# Shaping a nanobody against a Pedobacter DNA-binding protein

A lysine on one of the target's helices stands out at this site: the starting nanobody pairs with its charge, packs against it and hydrogen-bonds to its backbone. The target is a DNA-binding protein from Pedobacter, possibly a single domain of it.

Target sequence: MTKLGEYLAKRSVSKATLAKKTGITKQRLNDLTLKDNARPMGFELYLIALAIEAEVVEMNKFLYGHLKLKEEMEG

Starting nanobody: QVQLVQSGGGLVQAGGSLRLSCAASVRISDLFVMGWYRQAPGKQRELVADIFSSGLTKYADSGKGRFTISRDNAKNTVYLQMNRLKPEDTAVYYCHASEEWDSDDPAWGQGTQVTVSS

Here is the predicted structure of the unmutated complex.
């Protein structure tokens, strides 16, 4: 499962309700939560955050907080 | 089709412990989620505990601190350890599994009666 899948599972989010609120299909939500290569779009993540009343920054840190800027790498 | 076979359960005195088991017909590392729901007579089926493919666990408040969900990938089996059981825990416990998040058609086990006497 993806980091988005983990995030949504922890918050007990209903897939049907999320799909209705965001306009993202259930199949697309399945892909985003199961497949690492599904590549969520920025607007999808924003709509998901709004629908579940999550803070956008907190959610983004959970999903991508492992990433580093190239200039922070020593070398 | 994922098939789930439950074992464990039975009659126990209040304060006692039971361990429920649920064996899957597929590798449990390939499942998005496995876990337990329970249903007391005249009540709706309610979540007890889930374990996700990542190892993340989630517990309902009613059993939090007393129940522990775990898995053994080699045996394709998930366990629910229930400690300090109360009469309120009396219910039929159903194992469930799904290959996807919040599935409309999860697999269910046959059910296991747990009865806690005072």
């Amino acid at each position: 499962m993806t980091k988005l899948g983990e995030y949504l599972a922890k918050r007990s989010v209903s897939k049907a309700t999320l799909a209705k609120k965001t306009g993202i299909t259930k199949q697309r939500l399945n892909d985003l939560t199961l497949k690492d290569n599904a590549r969520p779009m920025g607007f999808e993540l924003y709509l998901i955050a709004l629908a579940i009343e999550a803070e956008v920054v907190e959610m983004n840190k959970f999903l991508y907080g492992h990433l580093k800027l190239k200039e922070e790498m020593e070398g | 089709q994922v098939q789930l076979v439950q074992s464990g359960g039975g009659l126990v005195q209040a304060g006692g412990s039971l361990r429920l088991s649920c064996a899957a017909s597929v590798r449990i590392s390939d499942l998005f989620v496995m876990g337990w729901y329970r249903q007391a007579p005249g009540k709706q089926r309610e979540l007890v505990a889930d374990i996700f493919s990542s190892g993340l666990t989630k517990y309902a408040d009613s059993g939090k601190g007393r129940f522990t969900i775990s898995r053994d990938n080699a045996k394709n089996t998930v366990y629910l350890q229930m400690n300090r059981l109360k009469p309120e825990d009396t219910a039929v416990y159903y194992c469930h599994a799904s290959e996807e998040w919040d599935s409309d058609d999860p697999a269910w086990g046959q059910g296991t009666q747990v009865t806690v006497s005072s």

That lysine is Lys15, with residues numbered sequentially along each chain rather than by an antibody scheme. The nanobody's CDR3 loop gathers around it, while CDR1 and CDR2 meet the target's Met1 and nearby helical surfaces. All structures and effects on binding here come from a model's prediction and assessment of the complex, not from measurement.

Each step mutates the parent sequence, meaning the best design so far.

## CDR3 beside the target's Lys15

What does W101Y do in the binder's CDR3? Predicted affinity increases greatly. Trp101 lies against the target's Leu8, Val13, Ser14, Lys15, Leu18, Leu29 and Thr33, with hydrogen bonds to the backbone of Val13 and Lys15. Tyr101 keeps those bonds, adds one to the Leu8 backbone and touches Ala9, while giving up Ser14, Leu18 and Leu29. The binder's Phe32 also shifts from target Leu34 to Thr33. A smaller ring tipped with a hydroxyl seems to suit these backbone groups better, and W101Y enters the parent sequence.

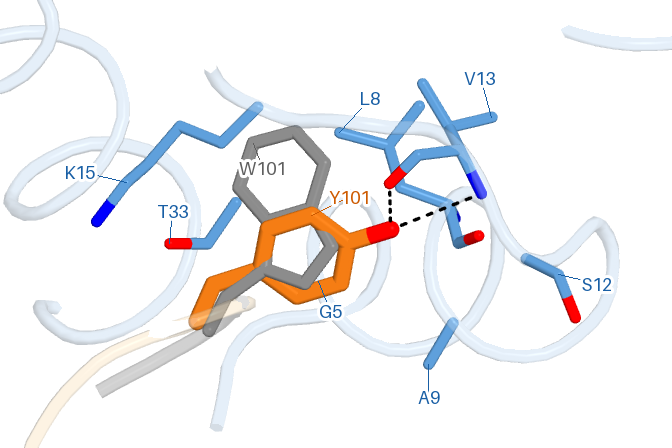
W101Y is shown with the old side chain in gray, the new one in orange, and target residues including Leu8, Val13 and Lys15 in blue. Only one of the repeated predictions is pictured each time, with dashes for its possible hydrogen bonds; the text follows the consensus of the predictions, so the two can differ.

## The surface from Met1 to Ser12

How does F32I+K58D, spanning CDR1 and CDR2, fare? The modelled interface deteriorates sharply, and the variant cannot be placed reliably on the target. In the parent sequence, Phe32 rests on target Met1 and Thr33, while Lys58 hydrogen-bonds to Ser12 and the Ala9 backbone. Isoleucine lacks the flat ring, and aspartate cannot donate hydrogen bonds as lysine does, so either could be responsible. Neither is kept.

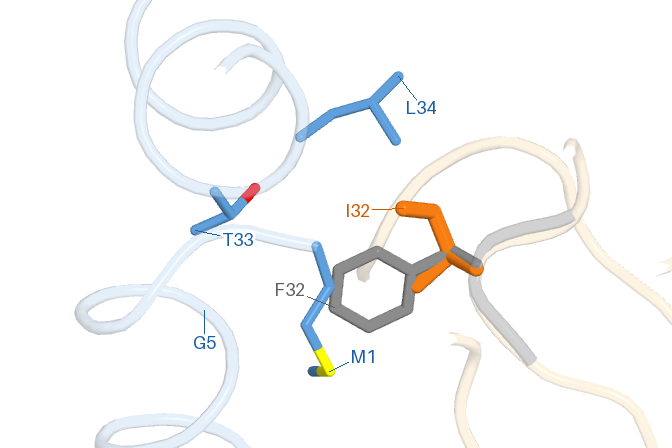
F32I is overlaid on the earlier pose beside target Met1, Thr33 and Leu34.

What happens when L56W enlarges a CDR2 side chain? Predicted binding is essentially unchanged, so Leu56 stays. Tryptophan covers the same target residues as leucine, Ala9 and Lys10, and the binder's Lys58 loses its bond to the Ala9 backbone. The extra bulk finds no new partner.

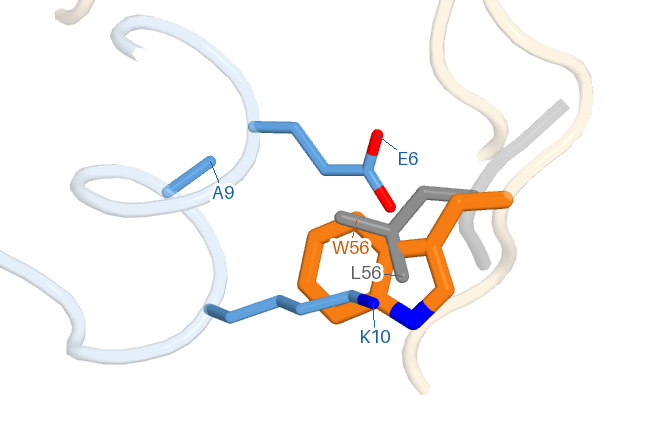
L56W is shown with target Glu6, Ala9 and Lys10.

What comes of S54H+L56K in the same loop? Predicted affinity decreases steeply, and the pair is dropped. Ser54 normally touches target Met1, and Leu56 touches Ala9 and Lys10, but the variant has no dependable pose. Histidine may crowd Met1, or the new lysine may be repelled by Lys10.

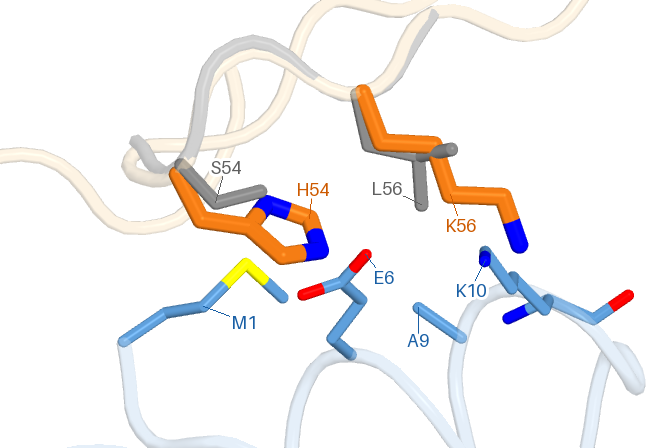
S54H+L56K is laid onto the earlier pose near target Met1, Ala9 and Lys10.

## Contacts with the target's backbone

How does the design respond to S54N+Y101Q, which places amides in CDR2 and CDR3? Predicted binding is greatly reduced, and the parent sequence stands. The model settles on no clear complex. Glutamine can form hydrogen bonds but lacks the ring that Tyr101 sets against target Leu8, Ala9 and Val13. That is a plausible cause, although the larger asparagine beside target Met1 may contribute.

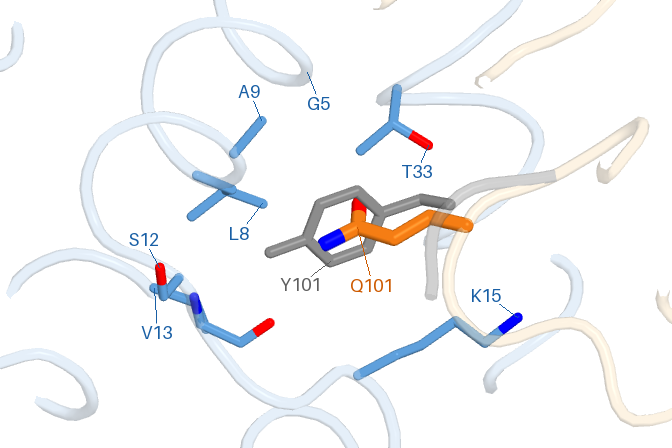
Y101Q is superimposed on the earlier pose among target Leu8, Val13, Lys15 and Thr33.

What is the effect of S53D alone in CDR2? The modelled interface deteriorates severely, so serine remains. Ser53 hydrogen-bonds to the backbone of target Met1, whereas the aspartate variant's placement is uncertain. A carboxylate is costly to strip of water and probably sits poorly against methionine.

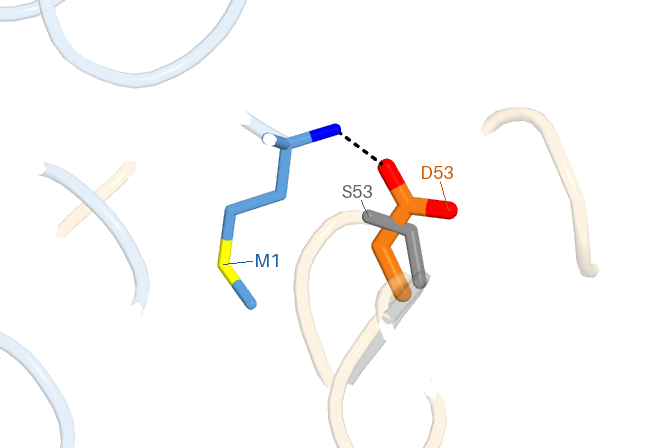
S53D appears next to target Met1.

And D102N, which removes a charge from CDR3? Predicted affinity decreases sharply, and the mutation is discarded. Asp102 lies against target Lys15 and hydrogen-bonds to its backbone; with asparagine, no trustworthy pose emerges. Since the two side chains are nearly the same size, the result suggests that negative charge or hydrogen-bond acceptance matters here.

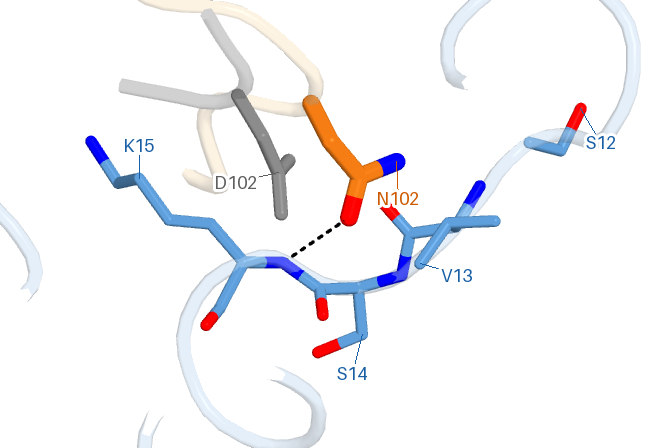
D102N is shown along the target stretch from Ser12 to Lys15.

Where does S54G+K58L in CDR2 lead? Predicted binding is reduced, and the parent sequence is retained. Gly54 only grazes target Met1, where serine made a firmer contact, though the binder's Leu56 now reaches that methionine. Leu58 leans on target Lys10 in place of lysine's hydrogen bonds to Ala9 and Ser12. The new packing apparently fails to repay what the two mutations remove.

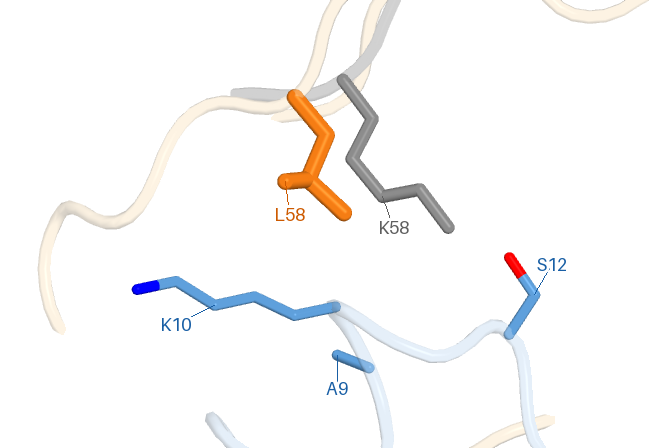
K58L is shown beside target Ala9, Lys10 and Ser12.

What if Y101D+S103Y moves the tyrosine along CDR3? The modelled interface deteriorates greatly, leaving no reliable pose, and both mutations are set aside. Aspartate is too short to be likely to reproduce Tyr101's packing and its bonds to the target's Leu8 and Val13 backbone. Ser103 only brushes target Lys15, so a ring there may be poorly placed to compensate.

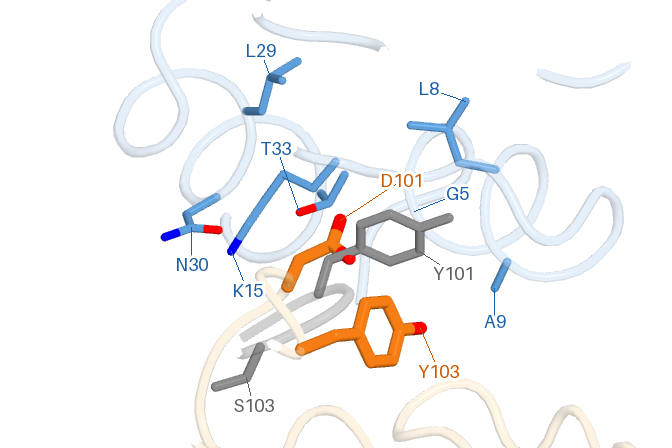
Y101D+S103Y is overlaid on the earlier pose with target Leu8, Lys15, Asn30 and Thr33.

## CDR2 around the target's Met1

How does F52I+S54H in CDR2 turn out? Predicted affinity decreases markedly, and the pair is not kept. Phe52 spans target Met1 and Ala9, with Ser54 also against Met1, but the variant's contacts cannot be assigned with confidence. Loss of the ring or crowding by histidine could explain it. Both steps containing S54H fare poorly, yet neither isolates it.

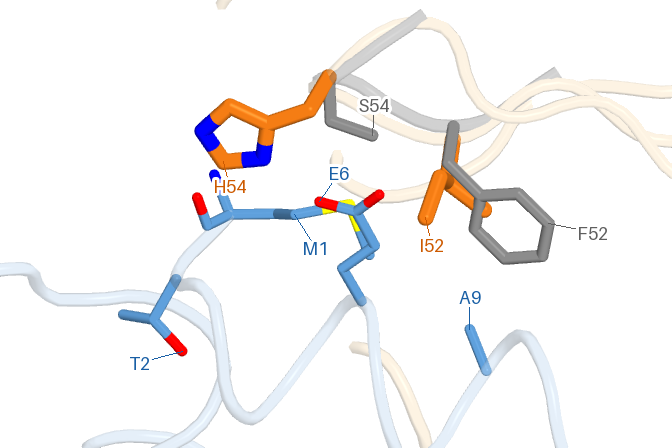
F52I+S54H is laid onto the earlier pose near target Met1, Glu6 and Ala9.

What does adding a hydroxyl through F52Y do? Predicted binding stays about the same, and Phe52 remains in the parent sequence. Tyrosine meets target Met1 and Ala9 just as phenylalanine does, suggesting that the shared ring does the work.

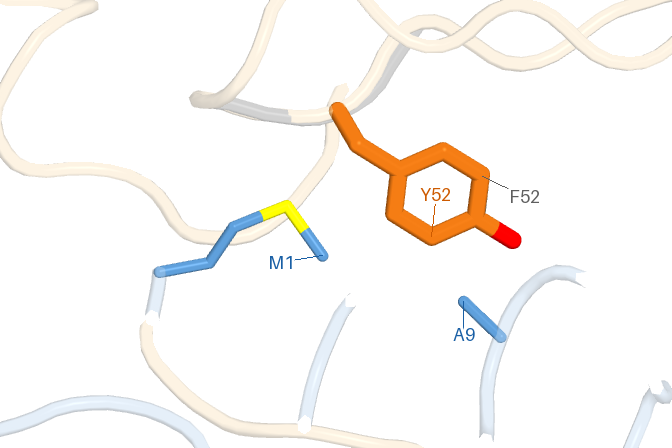
F52Y is shown with target Met1 and Ala9.

What about the combination F52Y+S53I? The modelled interface improves, and both mutations join the parent sequence. Tyr52 keeps the ring's contacts, while Ile53 exchanges serine's backbone hydrogen bond for packing against target Met1. The binder's Phe32 also regains target Leu34. Because F52Y alone is neutral, the gain probably comes from placing nonpolar isoleucine against methionine, though it may depend on the pairing.

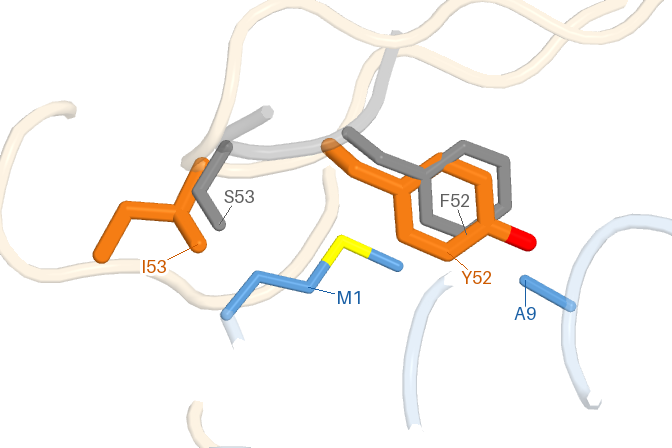
F52Y+S53I appears beside target Met1 and Ala9.

What follows from I53G+K58L, also in CDR2? Predicted binding is strongly reduced, so neither mutation is carried forward. Glycine gives up isoleucine's hold on target Met1 and finds no lasting contact. Leu58 rests on target Ala9 and Lys10 but loses the hydrogen bonds to Ala9 and Ser12. Both losses may count, and K58L is not tested alone.

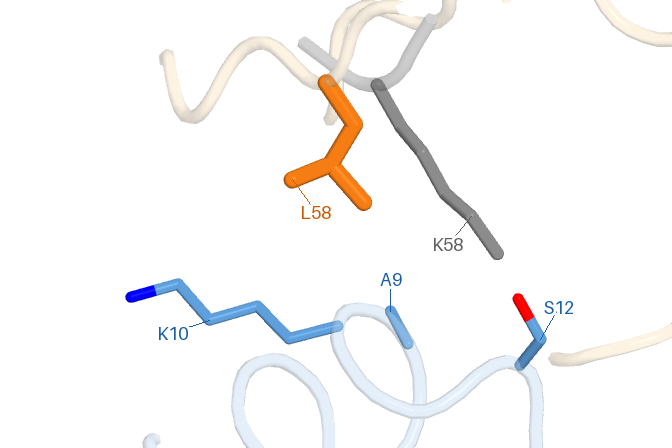
K58L is drawn with target Ala9, Lys10 and Ser12.

## CDR3 and CDR2 along the target's first helix and loop

How does the design take S54A+D102E? Predicted affinity decreases greatly, the pose becomes uncertain, and the parent sequence holds. Alanine removes a hydroxyl beside target Met1, while glutamate lengthens the acid that meets the Lys15 backbone. If D102E is the cause, charge alone is insufficient at this position, but S54A cannot be excluded.

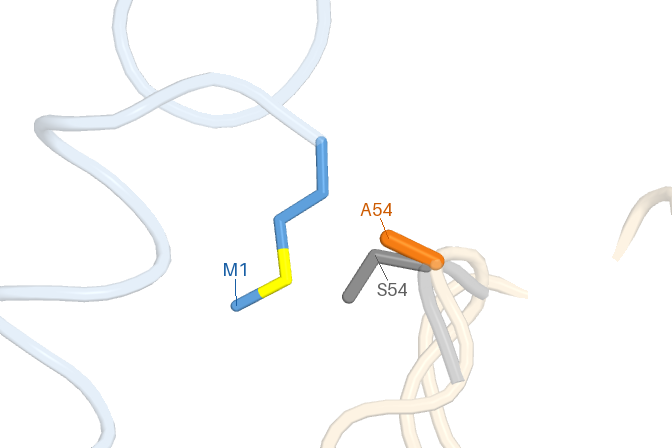
S54A is superimposed on the earlier pose next to target Met1.

What does a different ring do in Y101H? The modelled interface deteriorates sharply, and tyrosine stays. In this parent sequence, Tyr101 hydrogen-bonds to the target backbone at Leu8, Ala9 and Val13. The histidine variant yields no convincing complex, perhaps because its shorter, more polar side chain cannot span the same groups.

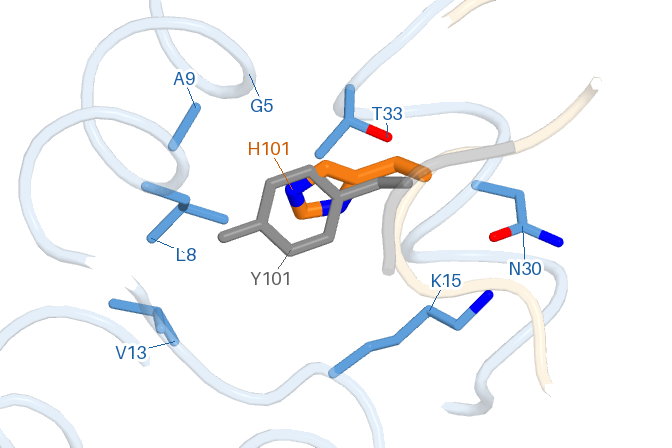
Y101H is overlaid on the earlier pose among target Leu8, Ala9, Val13 and Lys15.

What happens when Y101W restores the original residue? Predicted binding is greatly reduced, and the reversal is rejected. Unlike the starting design, this variant has no reliable pose to compare with tyrosine's contacts. The direction agrees with the first step, suggesting that tyrosine's shape and hydroxyl matter beyond aromatic character alone.

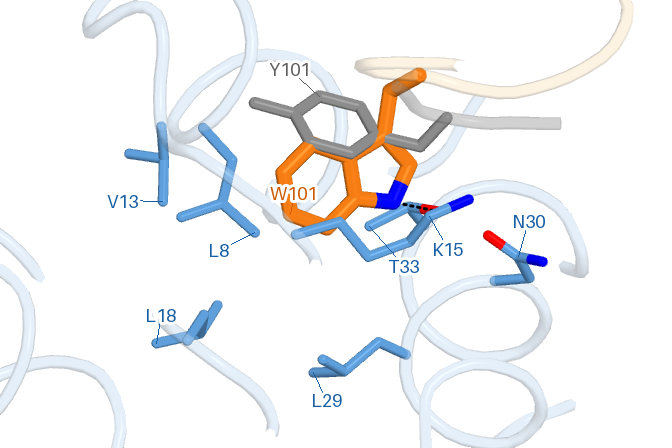
Y101W is shown with target Leu8, Val13, Lys15, Leu18 and Leu29.

How does L56W fare in the current CDR2? Predicted affinity increases, and the mutation is kept. Leu56 here touches target Glu6 and Lys10, and tryptophan's broad ring extends that coverage to Met1 and Ala9. The binder's Ile53 also gains target Leu34. The same mutation is neutral before F52Y+S53I, so those neighbours probably position the loop to make use of the larger ring.

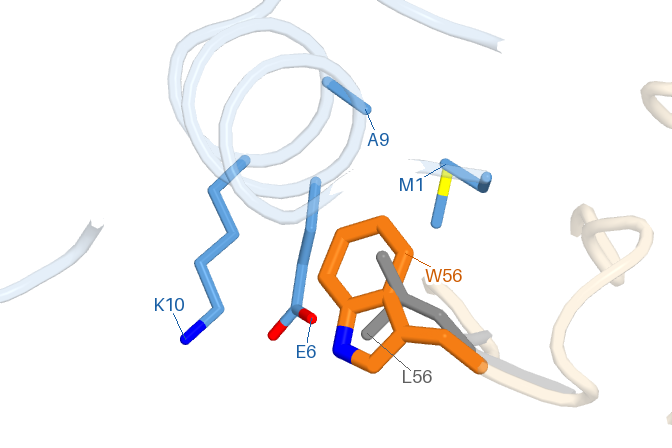
L56W is shown against target Met1, Glu6, Ala9 and Lys10.

## The whole interface

The best design carries F52Y+S53I+L56W+W101Y. Its interface is modelled with confidence, and predicted binding is greatly improved over the start.

Final sequence: QVQLVQSGGGLVQAGGSLRLSCAASVRISDLFVMGWYRQAPGKQRELVADIYISGWTKYADSGKGRFTISRDNAKNTVYLQMNRLKPEDTAVYYCHASEEYDSDDPAWGQGTQVTVSS

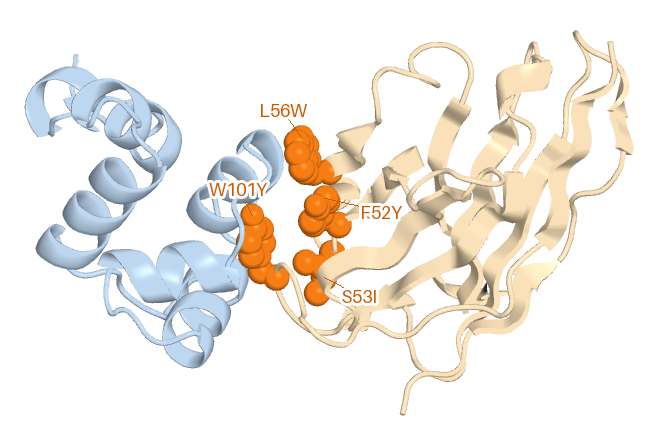
The final complex shows the target in pale blue and the binder in pale orange, with side chains that differ from the start as orange spheres.

In CDR3, the predictions favor Tyr101, which combines packing with hydrogen bonds to the target's backbone, and Asp102 beside target Lys15. The binder's Glu100 and Asp104 form salt bridges with target Lys15 and Lys26 respectively, although no step tests them.

Around the target's Met1 and first helix, the predictions favor a largely nonpolar cover from the binder: phenylalanine or tyrosine at 52, isoleucine at 53 and, with Tyr52 and Ile53 present, tryptophan at 56. They also support keeping the aromatic Phe32, the small Ser54 and the hydrogen-bond donor Lys58, though that evidence comes only from paired mutations. The clearest changes to avoid, judged by predicted binding, are aspartate at 53, asparagine at 102, and histidine or tryptophan in place of Tyr101.